# A nanobody interface on the antitoxin RelB

The surface that the nanobody covered on the bacterial addiction module antitoxin RelB ran from an N-terminal strand, across a short helix, to the side of a longer helix. It combined exposed hydrophobic side chains and accessible backbone groups with a rim of charged residues. All structures and outcomes described here came from computational prediction and assessment of the interface, and none was measured.

Target sequence: MTYRLLYHPLVAEDIENLPENIKDRLQGAIEKRLAPDPVRAGRPLKQSLAGHRKMRVGDYRVIYRVLGDAIMVLKIGHRKDVYTKVKQRLISKPV

Starting nanobody: QVQLVESGGGLVQPGRSLRLSCAASGYTISDQLMAWYRQAPGKQRELVASINFLGETHYADSVKGRFTISRDNGKNTVYLQMNSLKPEDTAVYYCNVDLFRYWGQGTQVTVSS

The two are predicted to dock like this:
Amino acid sequence: MTYRLLYHPLVAEDIENLPENIKDRLQGAIEKRLAPDPVRAGRPLKQSLAGHRKMRVGDYRVIYRVLGDAIMVLKIGHRKDVYTKVKQRLISKPV
Amino acid sequence: QVQLVESGGGLVQPGRSLRLSCAASGYTISDQLMAWYRQAPGKQRELVASINFLGETHYADSVKGRFTISRDNGKNTVYLQMNSLKPEDTAVYYCNVDLFRYWGQGTQVTVSS
């Protein structure tokens, strides 16, 4: 059973300026790896991000959590700053 | 087969309003992230607004307070209400579903006196 994909509204901004080849790889990974098996697609995060998981796509990361039969995607970003920025997103409310 | 059909574009004077619609067929939008993008001549396409399954929204700074994204799941349609239009809002506006998946053909909005 394929999980439903749900997105934080700021994720549209996260991918806005990524190169098309990176968007294609992210799309493929989300549809073919994440949605069918979110537990195997990524690994759990720790500490302040406990309860969330990450899926690696090259130098990029998809930060998500599993909610019953759905996957809530919270942020897509580069490995160098995605964890700091997702913590910020989870603490502060978008204007 | 999924289709997204934008409508509601046109030529308007500054300060006026337009409402764009994006009707989806072959796909149910109720759980999806819906977005409007725009592209002006010579510029890169930019995000204007998004709305997720919970009704949570995000807006580009340039349109906050003037534009409102909304969704009617019964009509399988997403809307962009554009108030206080400015010449710099002139662009082709595109409807988008789930980041990468589906795009409309675009509708032209021109704001000129």

Residues were numbered sequentially along each chain, without an antibody numbering scheme. In the starting model, the binder's CDR1 lay against the strand, CDR2 surrounded target Pro9 at the start of the short helix, and CDR3 reached between the helices. Framework Leu47 rested on target Ala12 and Glu13 and made a backbone hydrogen bond to Glu16. Each step applied one or two swaps to the parent, the best design up to that point, which was replaced only by a variant that ranked better.

## The rim and the target's N-terminal strand

The first step, Arg101Gly in CDR3, ranked worse and was not kept. The arginine had only grazed target Glu31, and glycine made no lasting contact, although binder Phe100 gained one with target Ile30. The contacts did not readily explain the decline; the loss of positive charge or a more flexible loop may have contributed.

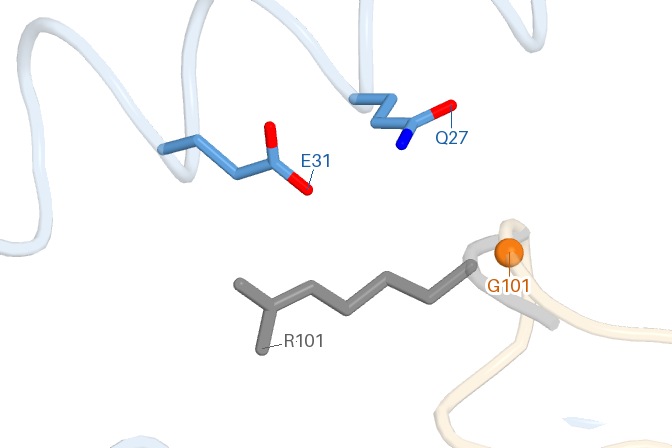
Arg101Gly near target Gln27 and Glu31, with the old side chain in gray, the new residue in orange and target residues in blue. The close-ups each come from a single predicted structure, whose polar contacts are dashed; only those that persist from model to model count as bonds in the text.

Asn52Tyr, in CDR2, was predicted to impair binding severely. The asparagine had hydrogen-bonded to the backbone of target Tyr7 while resting against Pro9, whereas the tyrosine variant could not be placed reliably on the target. A short amide suits such a close approach to a backbone, and an aromatic ring probably could neither fit nor reproduce the bond. Asn52 stayed.

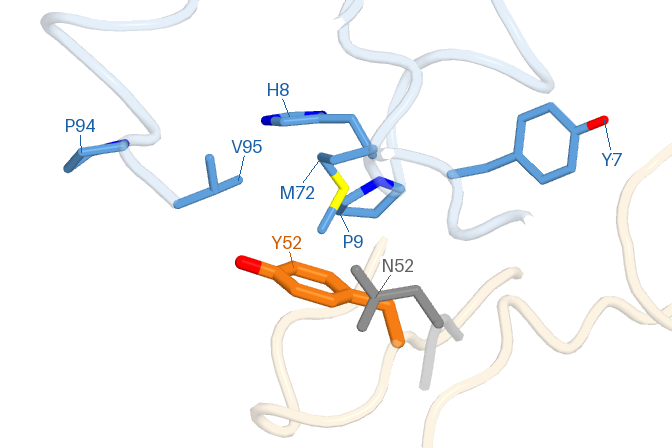
Asn52Tyr beside target Tyr7, His8, Pro9 and Met72.

Asp31Glu, in CDR1, was predicted to improve binding and became the parent. Aspartate had formed a salt bridge with target Arg4 and touched Leu6; glutamate kept the bridge without the Leu6 contact. Its extra methylene may have let the carboxylate meet the arginine in a more relaxed geometry.

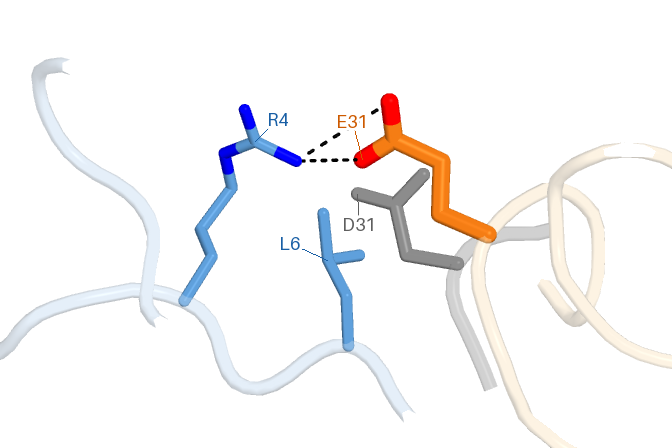
Asp31Glu with target Arg4 and Leu6.

Phe53Leu in CDR2, together with Leu99Trp in CDR3, ranked far worse and was discarded. Binder Phe53 had bridged target Leu6 and Met72, but leucine reached only Leu6. Binder Leu99 had nestled among target Tyr7, Val11, Ala12 and Ile15. Tryptophan stayed against Tyr7 and Ile15 and hydrogen-bonded to Tyr7, but left Val11 and Ala12 for target Lys23, Leu26, Gln27, Ile30 and Ile76.

The nanobody also shifted. Its Leu33 now met target Val11 and Ala12, its Tyr37 met target Glu16, and its Glu46 no longer lay near that like charge. Meanwhile, binder His58 lost its packing against target Glu13, and binder Asp98 left target Tyr7. The bulky indole may have displaced the binder, although the two swaps were not separated. Reaching more of the target did not in itself make a better interface.

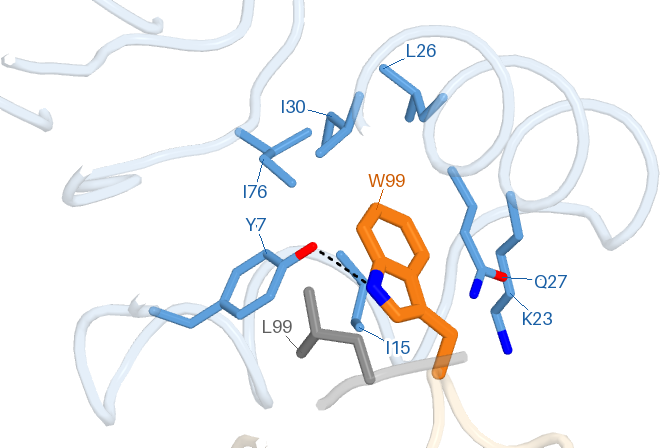
Leu99Trp among target Tyr7, Ile15, Lys23, Leu26, Gln27, Ile30 and Ile76.

## CDR2 and the short helix

With Ser50Leu and Glu56Ile, both in CDR2, predicted affinity fell sharply. In the parent, which was retained, Ser50 hydrogen-bonded to the backbone of target Pro9, and Glu56 lay against target Pro9 and Val95. The variant had no dependable binding mode. Leucine lacks a hydroxyl and needs more room than serine, a plausible cause, though the isoleucine could also have contributed.

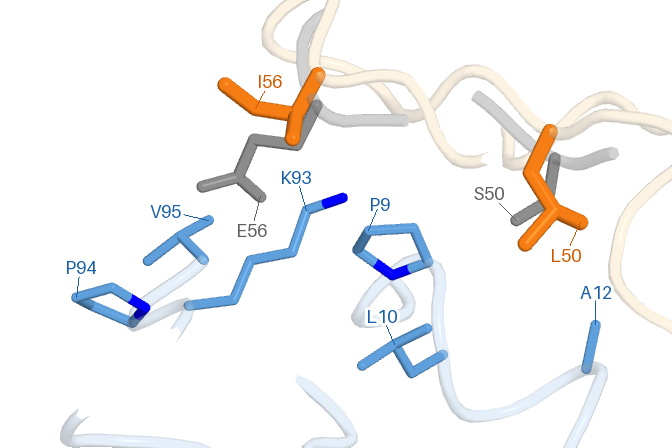
Ser50Leu and Glu56Ile near target Pro9, Leu10, Ala12 and Lys93 to Val95.

Glu56Leu with Arg101Lys was predicted to boost binding greatly, and both swaps were carried forward. Binder Leu56 kept the contact with target Pro9 but not that with Val95, while neither arginine nor lysine at binder position 101 engaged the target steadily. A nonpolar side chain may have suited the proline ring better than a carboxylate, which is costly to shield from water. The contacts revealed little, however, and neither swap could be credited alone.

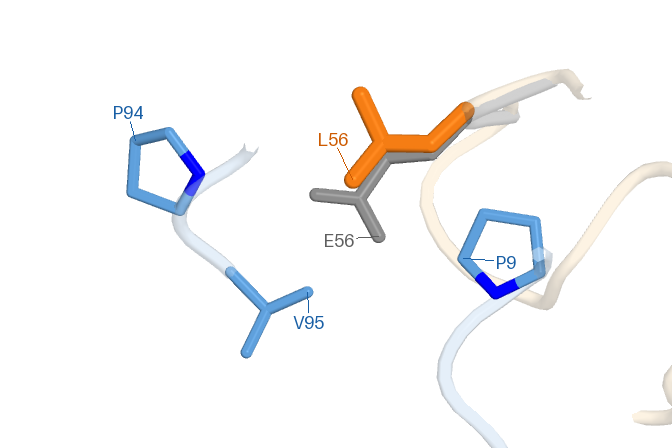
Glu56Leu with target Pro9, Pro94 and Val95.

Combining Glu31Gly with Ser50Phe was predicted to be strongly deleterious, and the pair was dropped. It removed both the carboxylate that paired with target Arg4 and the hydroxyl that bonded to the backbone of target Pro9, and no credible complex emerged. Either loss, or crowding of the helix by the phenyl ring, could have been responsible.

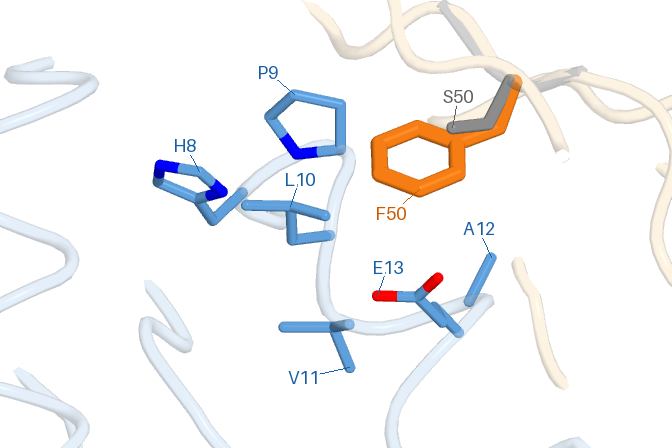
Ser50Phe, laid onto the parent's pose, beside target His8 to Glu13.

The next step paired Ser50Ile with Asp98Thr in CDR3 and ranked far worse, leaving the parent in place. Binder Asp98 had leaned on target Tyr7, but the variant's placement was too uncertain to show what threonine did. Isoleucine could not supply the serine's hydrogen bond, and the recurrence of position 50 in poorly ranked pairs suggested a tight, polar site.

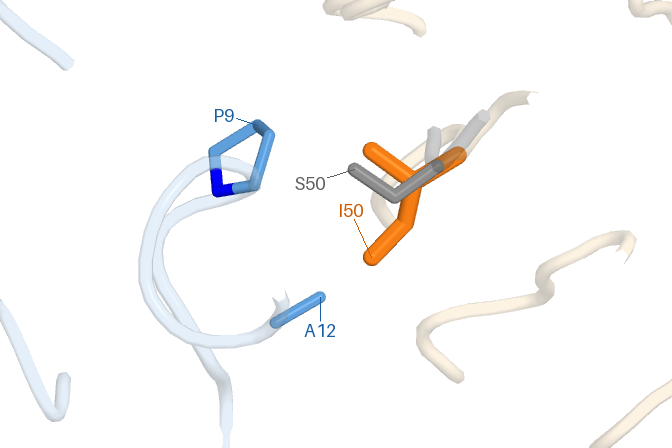
Ser50Ile next to target Pro9 and Ala12.

His58Tyr in CDR2 and Leu99Asn in CDR3 together were predicted to diminish binding greatly, and neither was adopted. Binder His58 had covered target Pro9, Leu10 and Glu13 and hydrogen-bonded to Glu13, while binder Leu99 had occupied the hydrophobic patch between target Tyr7 and Ile15. The new contacts could not be assigned with confidence. An amide was probably a poor match for that patch, and the longer tyrosine may have disturbed the histidine's site.

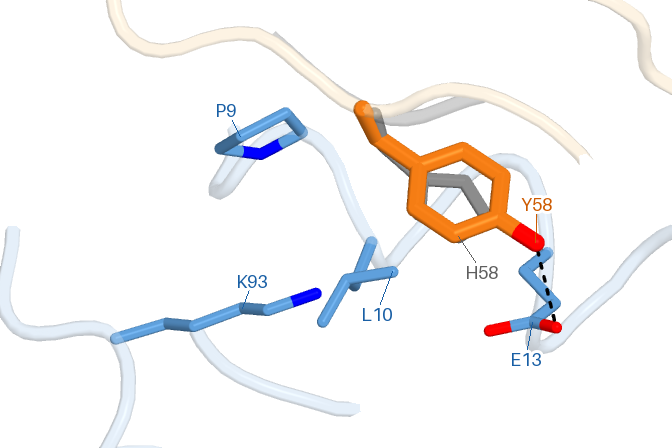
His58Tyr with target Pro9, Leu10, Glu13 and Lys93.

Ser50Tyr with Phe53Asp also ranked far worse and was set aside. The parent's hydrogen bond to target Pro9 and its ring contact with target Leu6 and Met72 gave way to a model with no well-defined pose. Tyrosine carries a hydroxyl, but presumably much too far out to stand in for serine's, and aspartate would have brought a charge to a nonpolar surface.

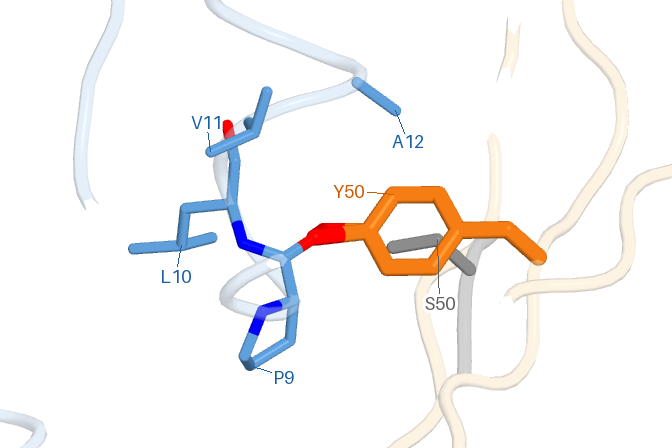
Ser50Tyr beside target Pro9, Leu10, Val11 and Ala12.

When Phe53Glu was combined with Leu56Ala, predicted affinity fell steeply, and the parent was kept. Binder Glu53 touched target Leu6 but not Met72, and Ala56 still reached target Pro9. Elsewhere, binder Glu31 lost its salt bridge to target Arg4, His58 its hydrogen bond to target Glu13, and Asp98 its contact with target Tyr7. A new salt bridge from binder Lys101 to the target's own Glu31 did not compensate. Reduced nonpolar cover in CDR2 may have loosened the wider interface.

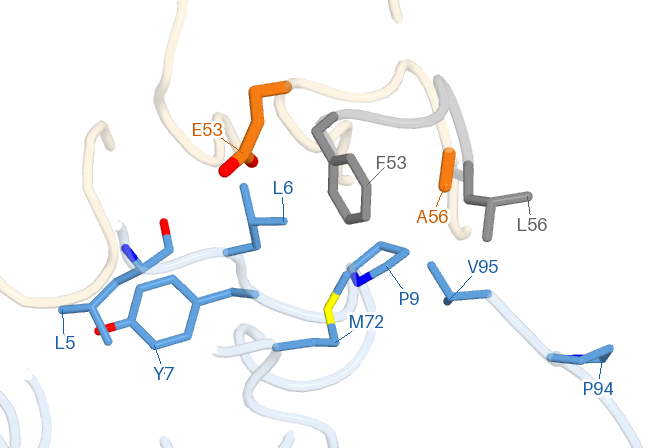
Phe53Glu and Leu56Ala near target Leu6, Pro9, Met72 and Val95.

## CDR3 between the helices

Phe100Tyr was predicted to be deleterious and was not retained. The phenylalanine had lain against target Ile15, Lys23, Leu26 and Gln27. Tyrosine lost the Leu26 contact but hydrogen-bonded to Lys23, and binder Leu99 gained a backbone hydrogen bond to target Gln27. These bonds apparently did not repay the cost of bringing a hydroxyl into a largely nonpolar groove.

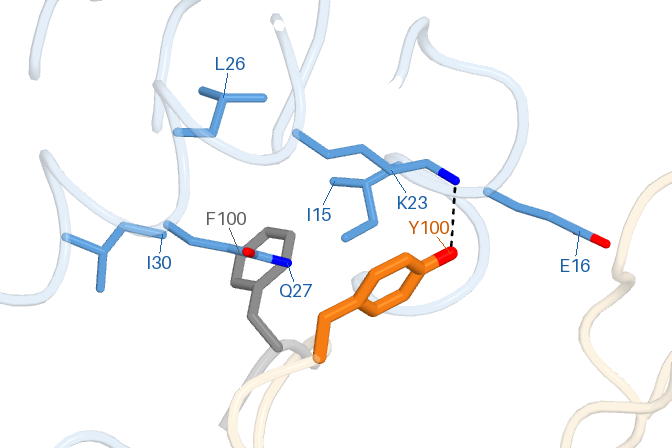
Phe100Tyr among target Ile15, Lys23, Leu26 and Gln27.

Phe100His ranked far worse, so phenylalanine remained. Histidine also hydrogen-bonded to target Lys23, and it touched Ile15, Glu16 and Lys23, but it no longer reached Leu26 or Gln27. Taken together, the two swaps suggested that this site rewarded hydrophobic surface more than hydrogen bonding, with the smaller, more polar ring paying the greater penalty.

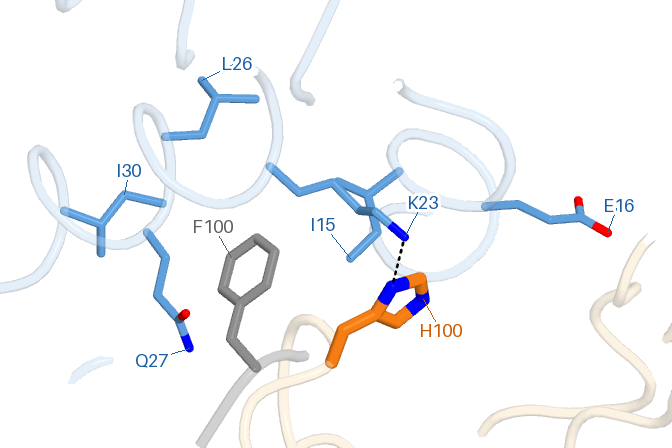
Phe100His among target Ile15, Glu16, Lys23, Leu26 and Gln27.

## Around target Tyr7 and Pro9

Asn52Lys was predicted to impair binding severely and was rejected. The amide that had bonded to the backbone of target Tyr7, alongside Pro9, was gone, and the variant found no reliable orientation. Lysine can donate hydrogen bonds, but, like tyrosine, it was probably too long to do so here.

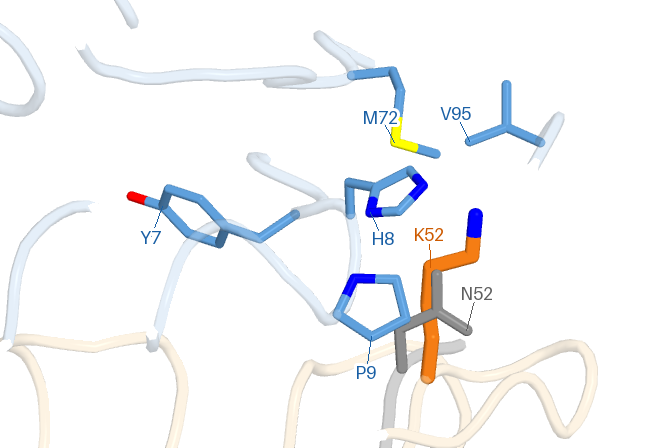
Asn52Lys beside target Tyr7, His8, Pro9 and Met72.

Phe53His with Asp98Asn was predicted to be beneficial and gave the new parent. Histidine lay across target Leu6 and Met72 as phenylalanine had, and asparagine preserved the contact with target Tyr7. Unlike leucine or glutamate at binder position 53, a flat ring thus still reached Met72. The unchanged contacts did not, however, explain the gain.

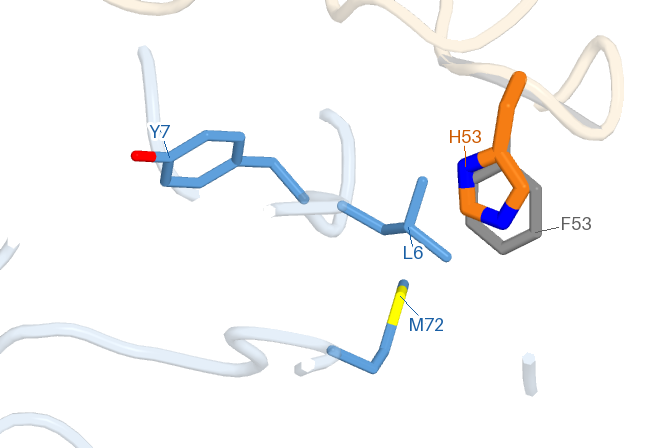
Phe53His with target Leu6, Tyr7 and Met72.

With Ser50Glu alone, predicted affinity fell sharply, and serine was kept. Its hydrogen bond to the backbone of target Pro9 had no identifiable replacement, because the complex could not be modelled with confidence. This step isolated position 50 and showed that a larger residue could be damaging even when polar. Excess size and loss of the well-placed hydroxyl were explanations consistent with every swap tried there.

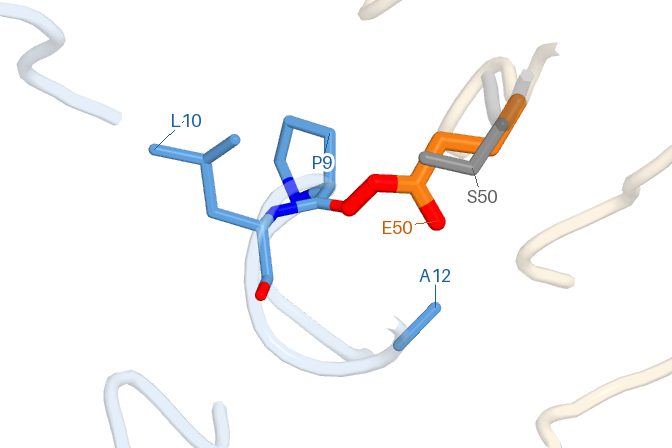
Ser50Glu next to target Pro9, Leu10 and Ala12.

The reversion Asn98Asp was predicted to be neutral, and the parent kept its asparagine. Either side chain rested on target Tyr7, so charge appeared to matter little. Because this variant retained His53, it also implied that Phe53His had supplied most of the benefit of the earlier pair.

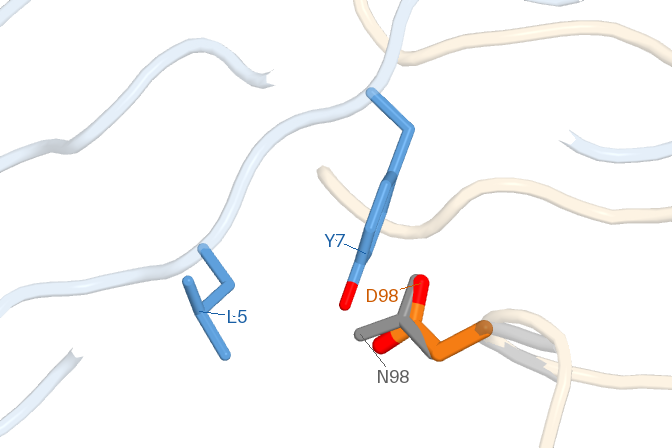
Asn98Asp near target Leu5 and Tyr7.

Asn98Ser ranked about level with the parent and was not adopted. The shorter serine only brushed target Tyr7, which suggested that the asparagine's fuller contact had contributed little.

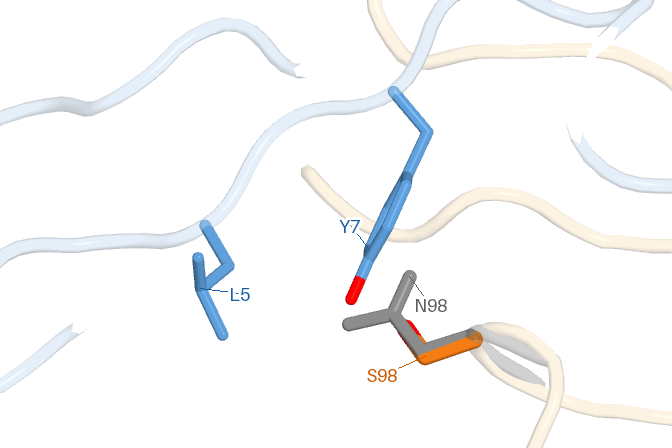
Asn98Ser near target Leu5 and Tyr7.

## The interface as a whole

The best design carried Asp31Glu, Phe53His, Glu56Leu, Asp98Asn and Arg101Lys, and ranked far better than the starting nanobody.

Its sequence was: QVQLVESGGGLVQPGRSLRLSCAASGYTISEQLMAWYRQAPGKQRELVASINHLGLTHYADSVKGRFTISRDNGKNTVYLQMNSLKPEDTAVYYCNVNLFKYWGQGTQVTVSS

Its interface was predicted with confidence and preserved the original arrangement of the loops. Binder Leu56 now also touched target Lys93, to which binder Thr57 made a backbone hydrogen bond. Binder Phe100 remained against target Ile15, Lys23 and Gln27, though no longer Leu26.

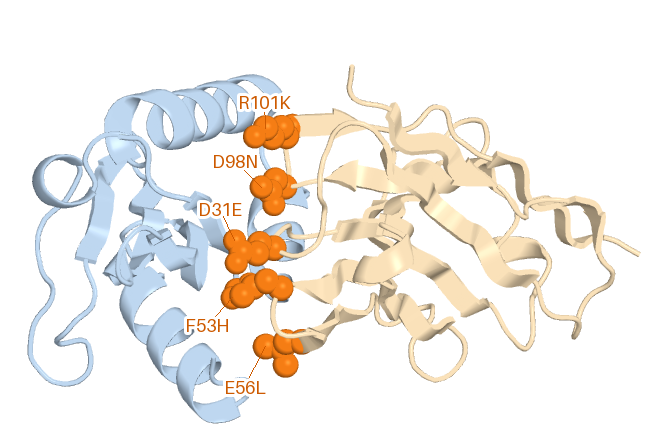
The whole final complex, with the target in pale blue, the binder in pale orange and the side chains that differ from the start as orange spheres.

Overall, the predictions favored a binder with short polar side chains against the target backbone: Ser50 at target Pro9 and Asn52 at target Tyr7. In CDR3 they favored hydrophobic Leu99 and Phe100 around target Ile15, although Leu99 was varied only in pairs. Around this core, the preferred residues were glutamate at position 31 facing target Arg4, a flat ring, preferably histidine, at 53 over target Leu6 and Met72, and leucine at 56 on target Pro9, introduced together with lysine at 101. Binder Leu47 and His58 lined the short helix but were never varied alone, while position 98 accepted aspartate, asparagine or serine.

The predictions disfavored larger residues at binder positions 50 and 52, more polar rings at 100 and glycine at 101. On the weaker evidence of paired swaps, they also argued against acids at 53 and a bulkier or polar residue at 99. On this surface, an added hydrogen bond or salt bridge was not predicted to make up for a poorer fit.